The target is a bacterial pyridoxamine 5'-phosphate oxidase family protein.

Target sequence: MIHLTQEMRERINNALANRTPCILATASATGEPSLGYKGSMMVFDDEHLAYWERARLGLLEHIEQNPKITVLYSDLAARVHWRFQGGATVYKTGRFREQIMARTIQAELDRDPERKGYGVVLRVPGAQRLWGGDAR

Starting minibinder: SSSGPISEEEAFEILEKAAASTDPEEAFRYIDELMRRAPPGSDFFLIAAAARLQIAMRRGEDFDFDQ

All structures and binding effects here are model predictions, so experiments could tell a different story.

What do I14L and G41L do to the starting binder? Neither I14, in helix 1, nor G41, in a loop, has a steady contact with the target. The pair is expected to enhance affinity, and this variant becomes the template. L14 still makes no steady contact, but L41 packs against the target's P33 and L35. Covering that nonpolar patch is the likely gain, though the mutations are not tested separately.

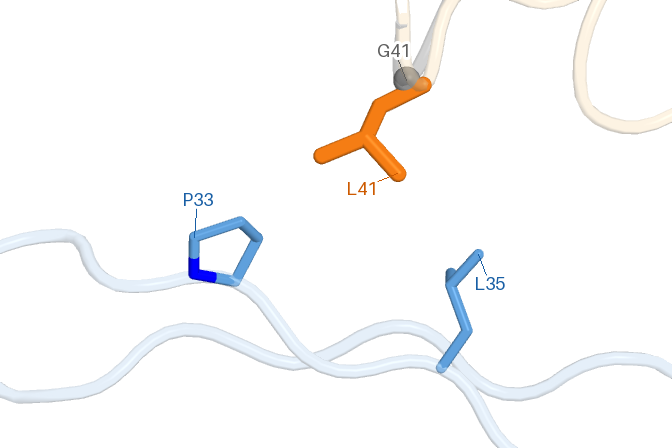
G41L beside the target's P33 and L35, with the old side chain in gray, the new one in orange and target residues in blue. Each close-up shows one of several predicted models, with close polar atoms joined by dashes; some don't hold up in repeat predictions, and the text doesn't count them.

How does the template respond to L46V, A50V and D64K? In helix 3, L46 rests on the target's L35, while A50 grazes its I23, Y37, L72 and S74. The loop residue D64 forms salt bridges with the target's R54 and R111. These mutations are expected to reduce affinity and are dropped. No reliable bound structure emerges, but a lysine facing two arginines is a plausible problem.

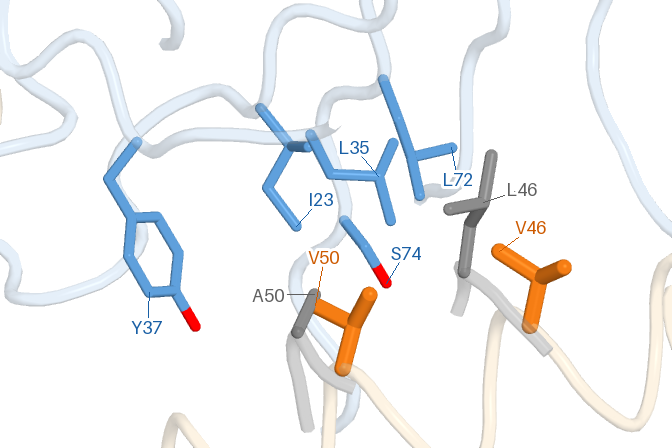
A50V and L46V with the target's I23, L35, Y37, L72 and S74.

What about D43P with Q54M, both in helix 3? D43 pairs with the target's R83 and touches its L130. Q54 lies against the target's T20 and hydrogen-bonds to the backbone of its S74 and L76. Lower affinity is expected, so the template stays. The binding geometry is uncertain, but proline cannot form the salt bridge, and methionine lacks glutamine's hydrogen-bonding amide.

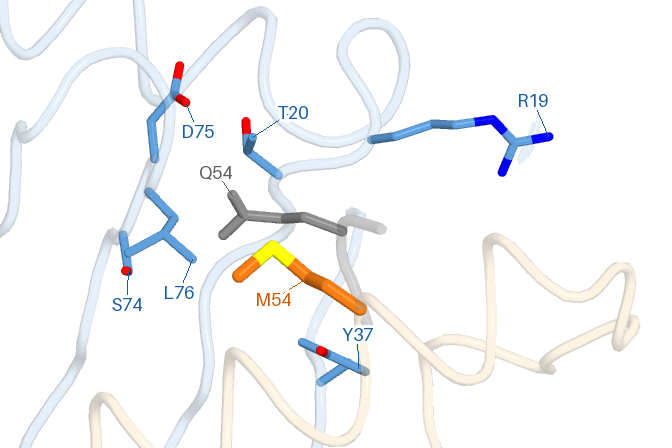
Q54M near the target's T20, S74 and L76.

Do F12I and D66E make a difference? F12, in helix 1, packs on the target's W131. The loop residue D66 pairs with the target's R54 and hydrogen-bonds to its A55 backbone, close to its acidic E53. Affinity is expected to stay about the same, and neither mutation is kept. I12 still meets W131, while E66 pairs with the target's K38 instead and lies near its E53 and E108. One salt bridge seems to stand in for another.

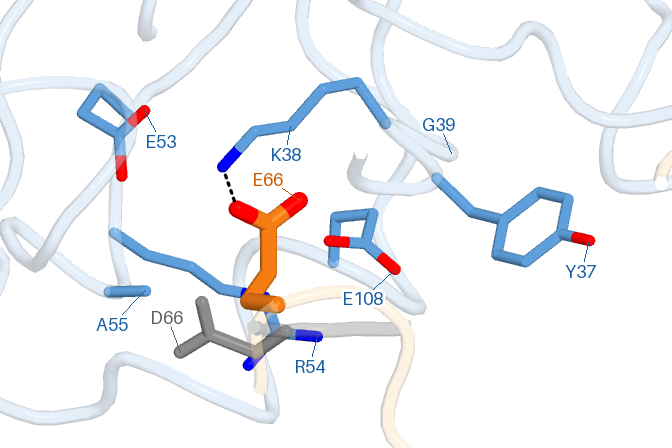
D66E among the target's K38, E53, R54, A55 and E108.

What happens with A11D, L41K and F45Y? A11 in helix 1 and F45 in helix 3 have no lasting target contacts, whereas L41 covers the target's P33 and L35. This variant is expected to reduce affinity sharply and is discarded. Its placement is unresolved. Lysine may suit the nonpolar patch poorly, and the other mutations could disturb the binder's own fold.

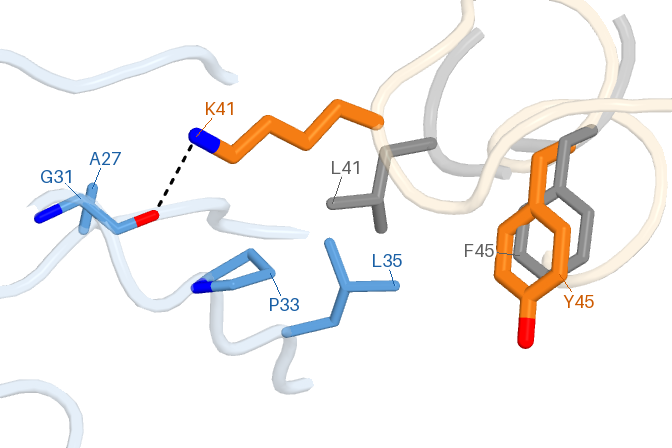
L41K and F45Y with the target's P33 and L35.

How do E16Y, L46V and Q54H fare? E16, in helix 1, forms a salt bridge with the target's R79. L46 contacts the target's L35, and Q54 bonds to the backbone of its S74 and L76. Together they are expected to reduce affinity, leaving the template unchanged. No dependable complex is predicted. Tyrosine gives up the charge, valine has less reach, and histidine may misplace the hydrogen bonds.

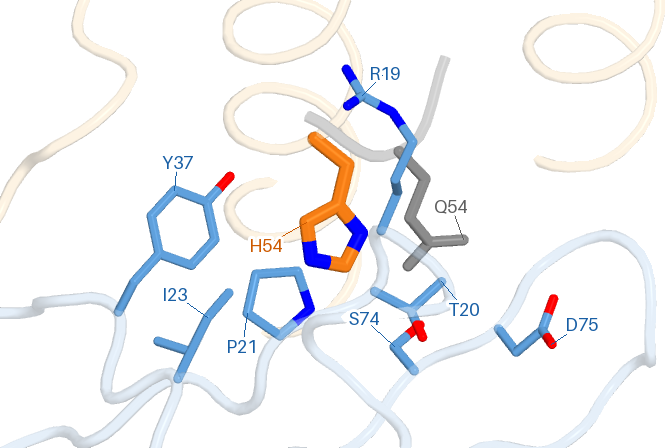
Q54H near the target's T20, S74 and D75.

What if three alanines become A11M, A19Y and A50Y? A11 makes no steady contact, A19 in helix 1 sits against the target's L76, and A50 brushes its I23, Y37, L72 and S74. A large drop in affinity is expected, and the variant is set aside. With no trustworthy structure to inspect, crowding is only an inference: tyrosine needs far more room than alanine.

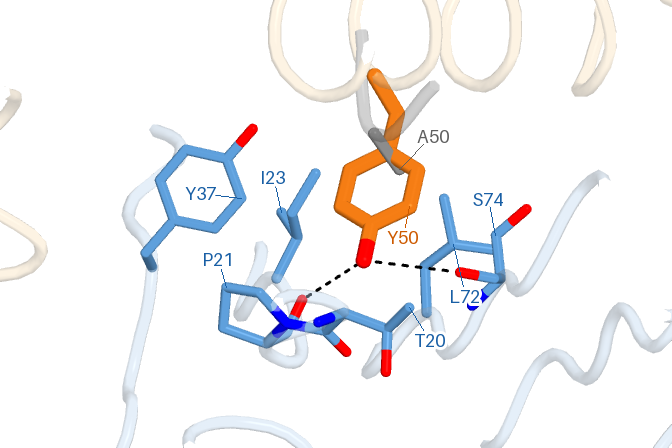
A50Y among the target's I23, Y37, L72 and S74.

What comes of L53E and R58Y in helix 3? L53 packs against the target's P21 and Y37, and R58 skims its R19, D75 and A77. The pair is expected to reduce affinity and is not adopted. Where this variant would sit is unclear, but placing a carboxylate against proline and tyrosine rings could be costly.

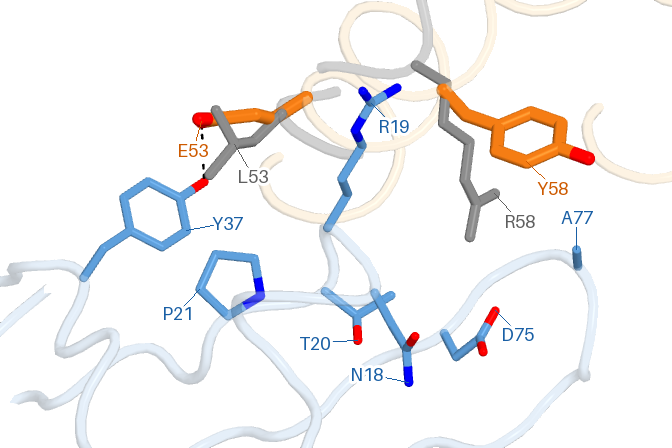
L53E and R58Y with the target's R19, P21, Y37, D75 and A77.

And L46F, A50R and Q67H? L46 leans on the target's L35, A50 lies near its I23 and L72, and the binder's terminal Q67 lightly touches its L35 and G36. Affinity is expected to fall steeply, so the template stands. The predicted placement is unreliable. Arginine would bring bulk and charge to a largely nonpolar spot, which fits the idea that position 50 has little room.

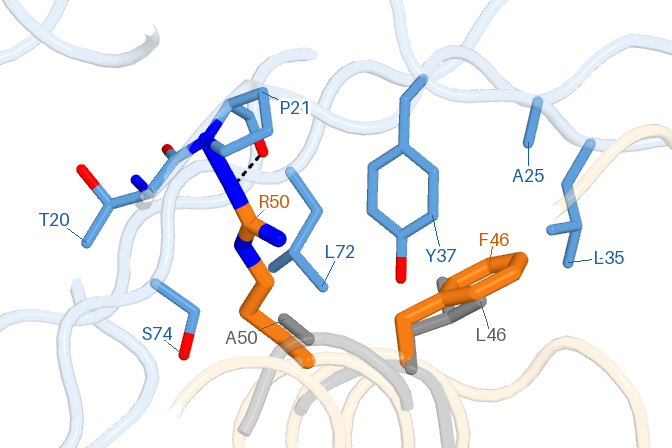
A50R and L46F with the target's L35, Y37, L72 and S74.

Where do L53V and M57E lead? L53 contacts the target's P21 and Y37, and M57, a helical turn further on, lies against its R19 and P21. This pair is expected to enhance affinity greatly and gives the new template. E57 forms a salt bridge with R19, while V53 only grazes Y37.

Other contacts shift too. The binder's F12, A19 and I55 gain the target's L130, R79 and L76, respectively. Meanwhile, L15 loosens from the target's L76, A49 loses a backbone hydrogen bond to its Y37, and D64 no longer pairs with its R54. The new charge pair is a likely contributor, but the smaller valine may also let the helix settle differently.

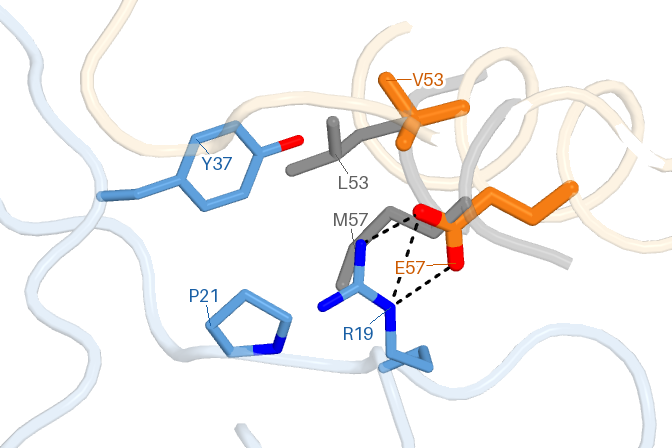
M57E and L53V with the target's R19, P21 and Y37.

What effect do D43F and Q54P have? D43 still pairs with the target's R83, and Q54 still bonds to the backbone of its S74 and L76. The variant is expected to reduce affinity severely and is dropped. It has no convincing bound structure. Both polar interactions would be lost, and proline may also kink helix 3.

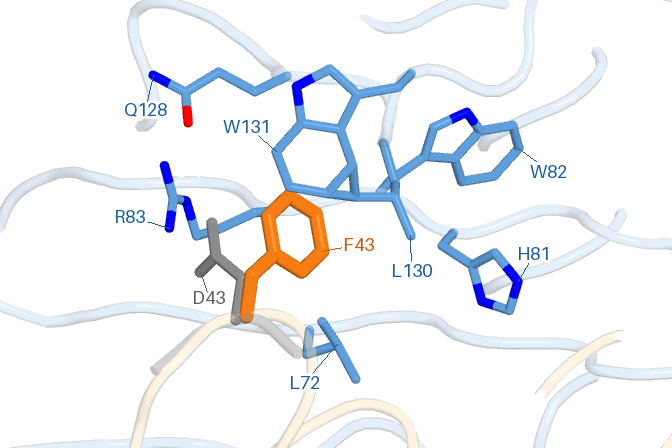
D43F near the target's H81, R83 and L130.

How about E16M with I47V? E16 pairs with the target's R79, while I47 in helix 3 nestles among its L72, H81 and L130. Much weaker binding is expected, so neither is kept. The geometry is unresolved, but a lost salt bridge and a less well filled pocket are both reasonable explanations.

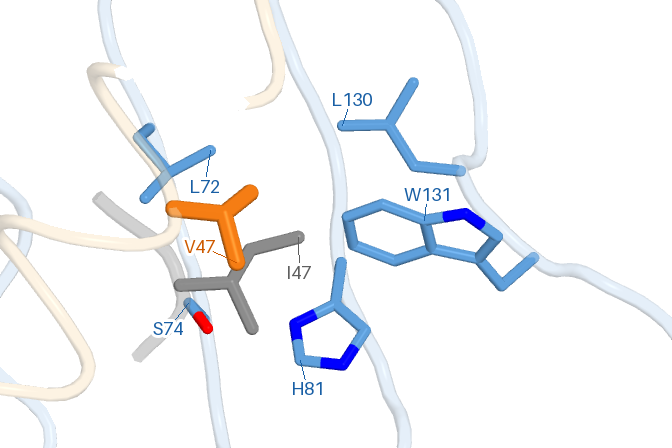
I47V among the target's L72, H81 and L130.

What follows from L46M, Q54V and D66S? L46 touches the target's L35, Q54 bonds to its backbone at S74 and L76, and D66 now bridges its R54 and R111. The trio is expected to reduce affinity heavily, and the template holds. No clear binding mode appears. Like the earlier replacements for Q54, valine lacks the amide that may anchor this helix, though the other mutations could contribute.

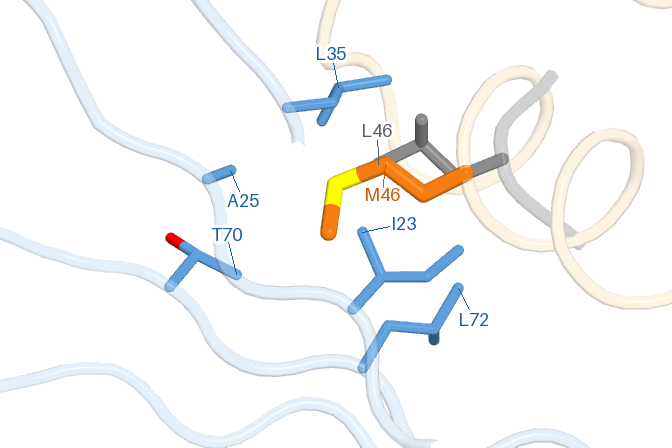
L46M beside the target's I23, L35 and L72.

How does the binder take L15I, A49L and R59M? L15 in helix 1 just reaches the target's L76. In helix 3, A49 brushes the target's Y37, and R59 has no steady contact. These mutations are expected to enhance affinity, and all enter the template. I15 lightly touches the target's L76 and H81, L49 skims its L35 and Y37, and M59 remains uninvolved. Such faint contacts do not clearly explain the gain.

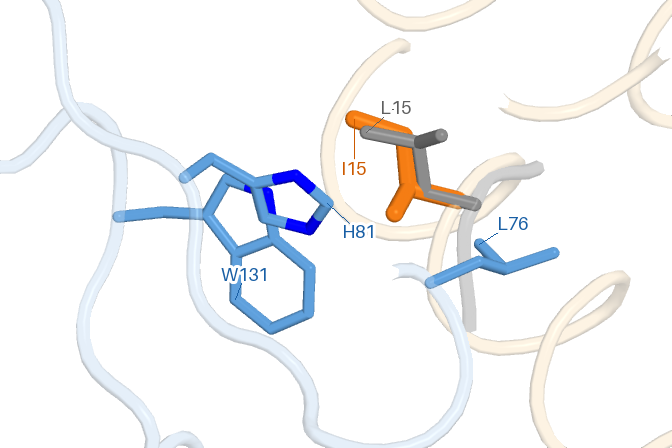
L15I with the target's L76, H81 and W131.

What do E16L, D43Y and D66I bring? E16 pairs with the target's R79, D43 with its R83, and D66 with its R54 and R111. A major loss of affinity is expected, and the variant is discarded. Its position on the target is uncertain, but removing three acids from an arginine-rich interface probably costs too much charge complementarity.

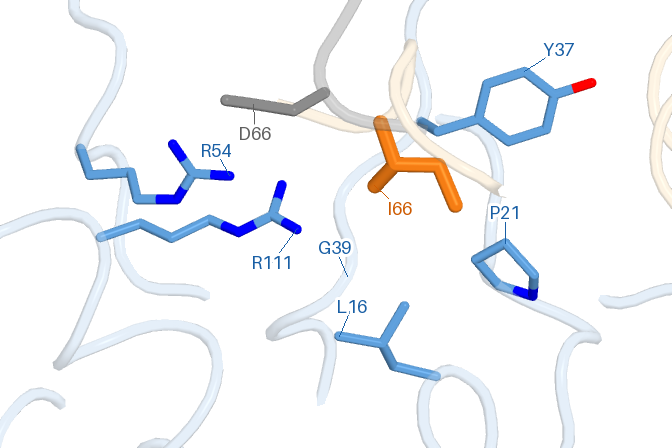
D66I near the target's R54 and R111.

Do F12R and D66S change things? F12 packs on the target's W131 and A135, and D66 pairs with its R54 and R111. The expected affinity is essentially unchanged, so the template is retained. R12 still lies against W131, S66 hydrogen-bonds to R111, and the binder's F44 gains contact with W131. Both positions appear adaptable, suggesting that D66S was not the main problem when combined with L46M and Q54V.

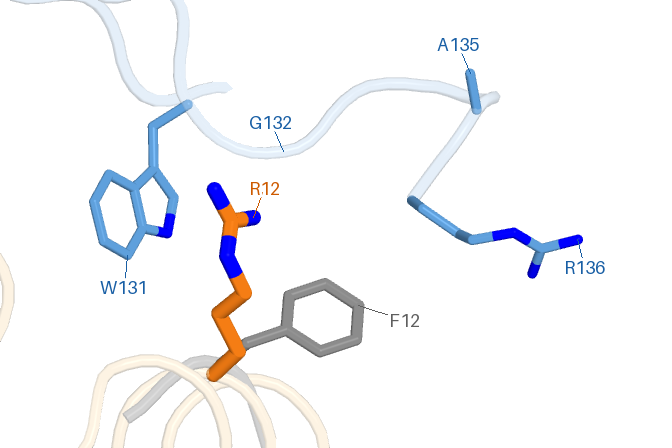
F12R beside the target's W131 and A135.

The best design overall carries I14L, L15I, G41L, A49L, L53V, M57E and R59M. It is expected to bind far more strongly than the start, and its interface is predicted with confidence.

Final sequence: SSSGPISEEEAFELIEKAAASTDPEEAFRYIDELMRRAPPLSDFFLIALAARVQIAERMGEDFDFDQ

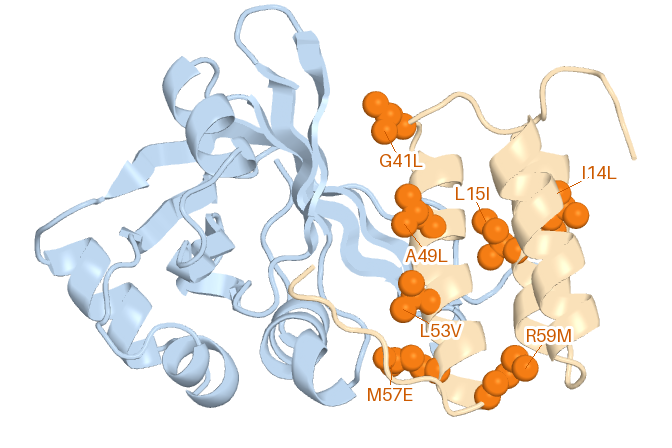
The final complex, with the target in pale blue, the binder in pale orange and side chains that differ from the start as orange spheres.

The predictions favor a snug nonpolar center with acids around it. The binder's L41 and L46 cover the target's P33 and L35 patch, I47 fits among its L72, H81 and L130, and A19, A51 and I55 meet its L76. In the binder's tail, F63 and F65 lie against the target's Y37. Glutamine is preferred at binder position 54, where it hydrogen-bonds to the target's backbone.

The binder's E16 pairs with the target's R79, D43 with its R83, and E57 and D62 with its R19. D66 meets the target's R54 and R111, although positions 66 and 12 both tolerate some substitution.

The predictions argue against enlarging the binder's A50, putting charge at 41 or 53, removing the acids at 16 and 43, or replacing L46, I47 or Q54. Every variant combines mutations, so these preferences are inferred from patterns rather than isolated effects.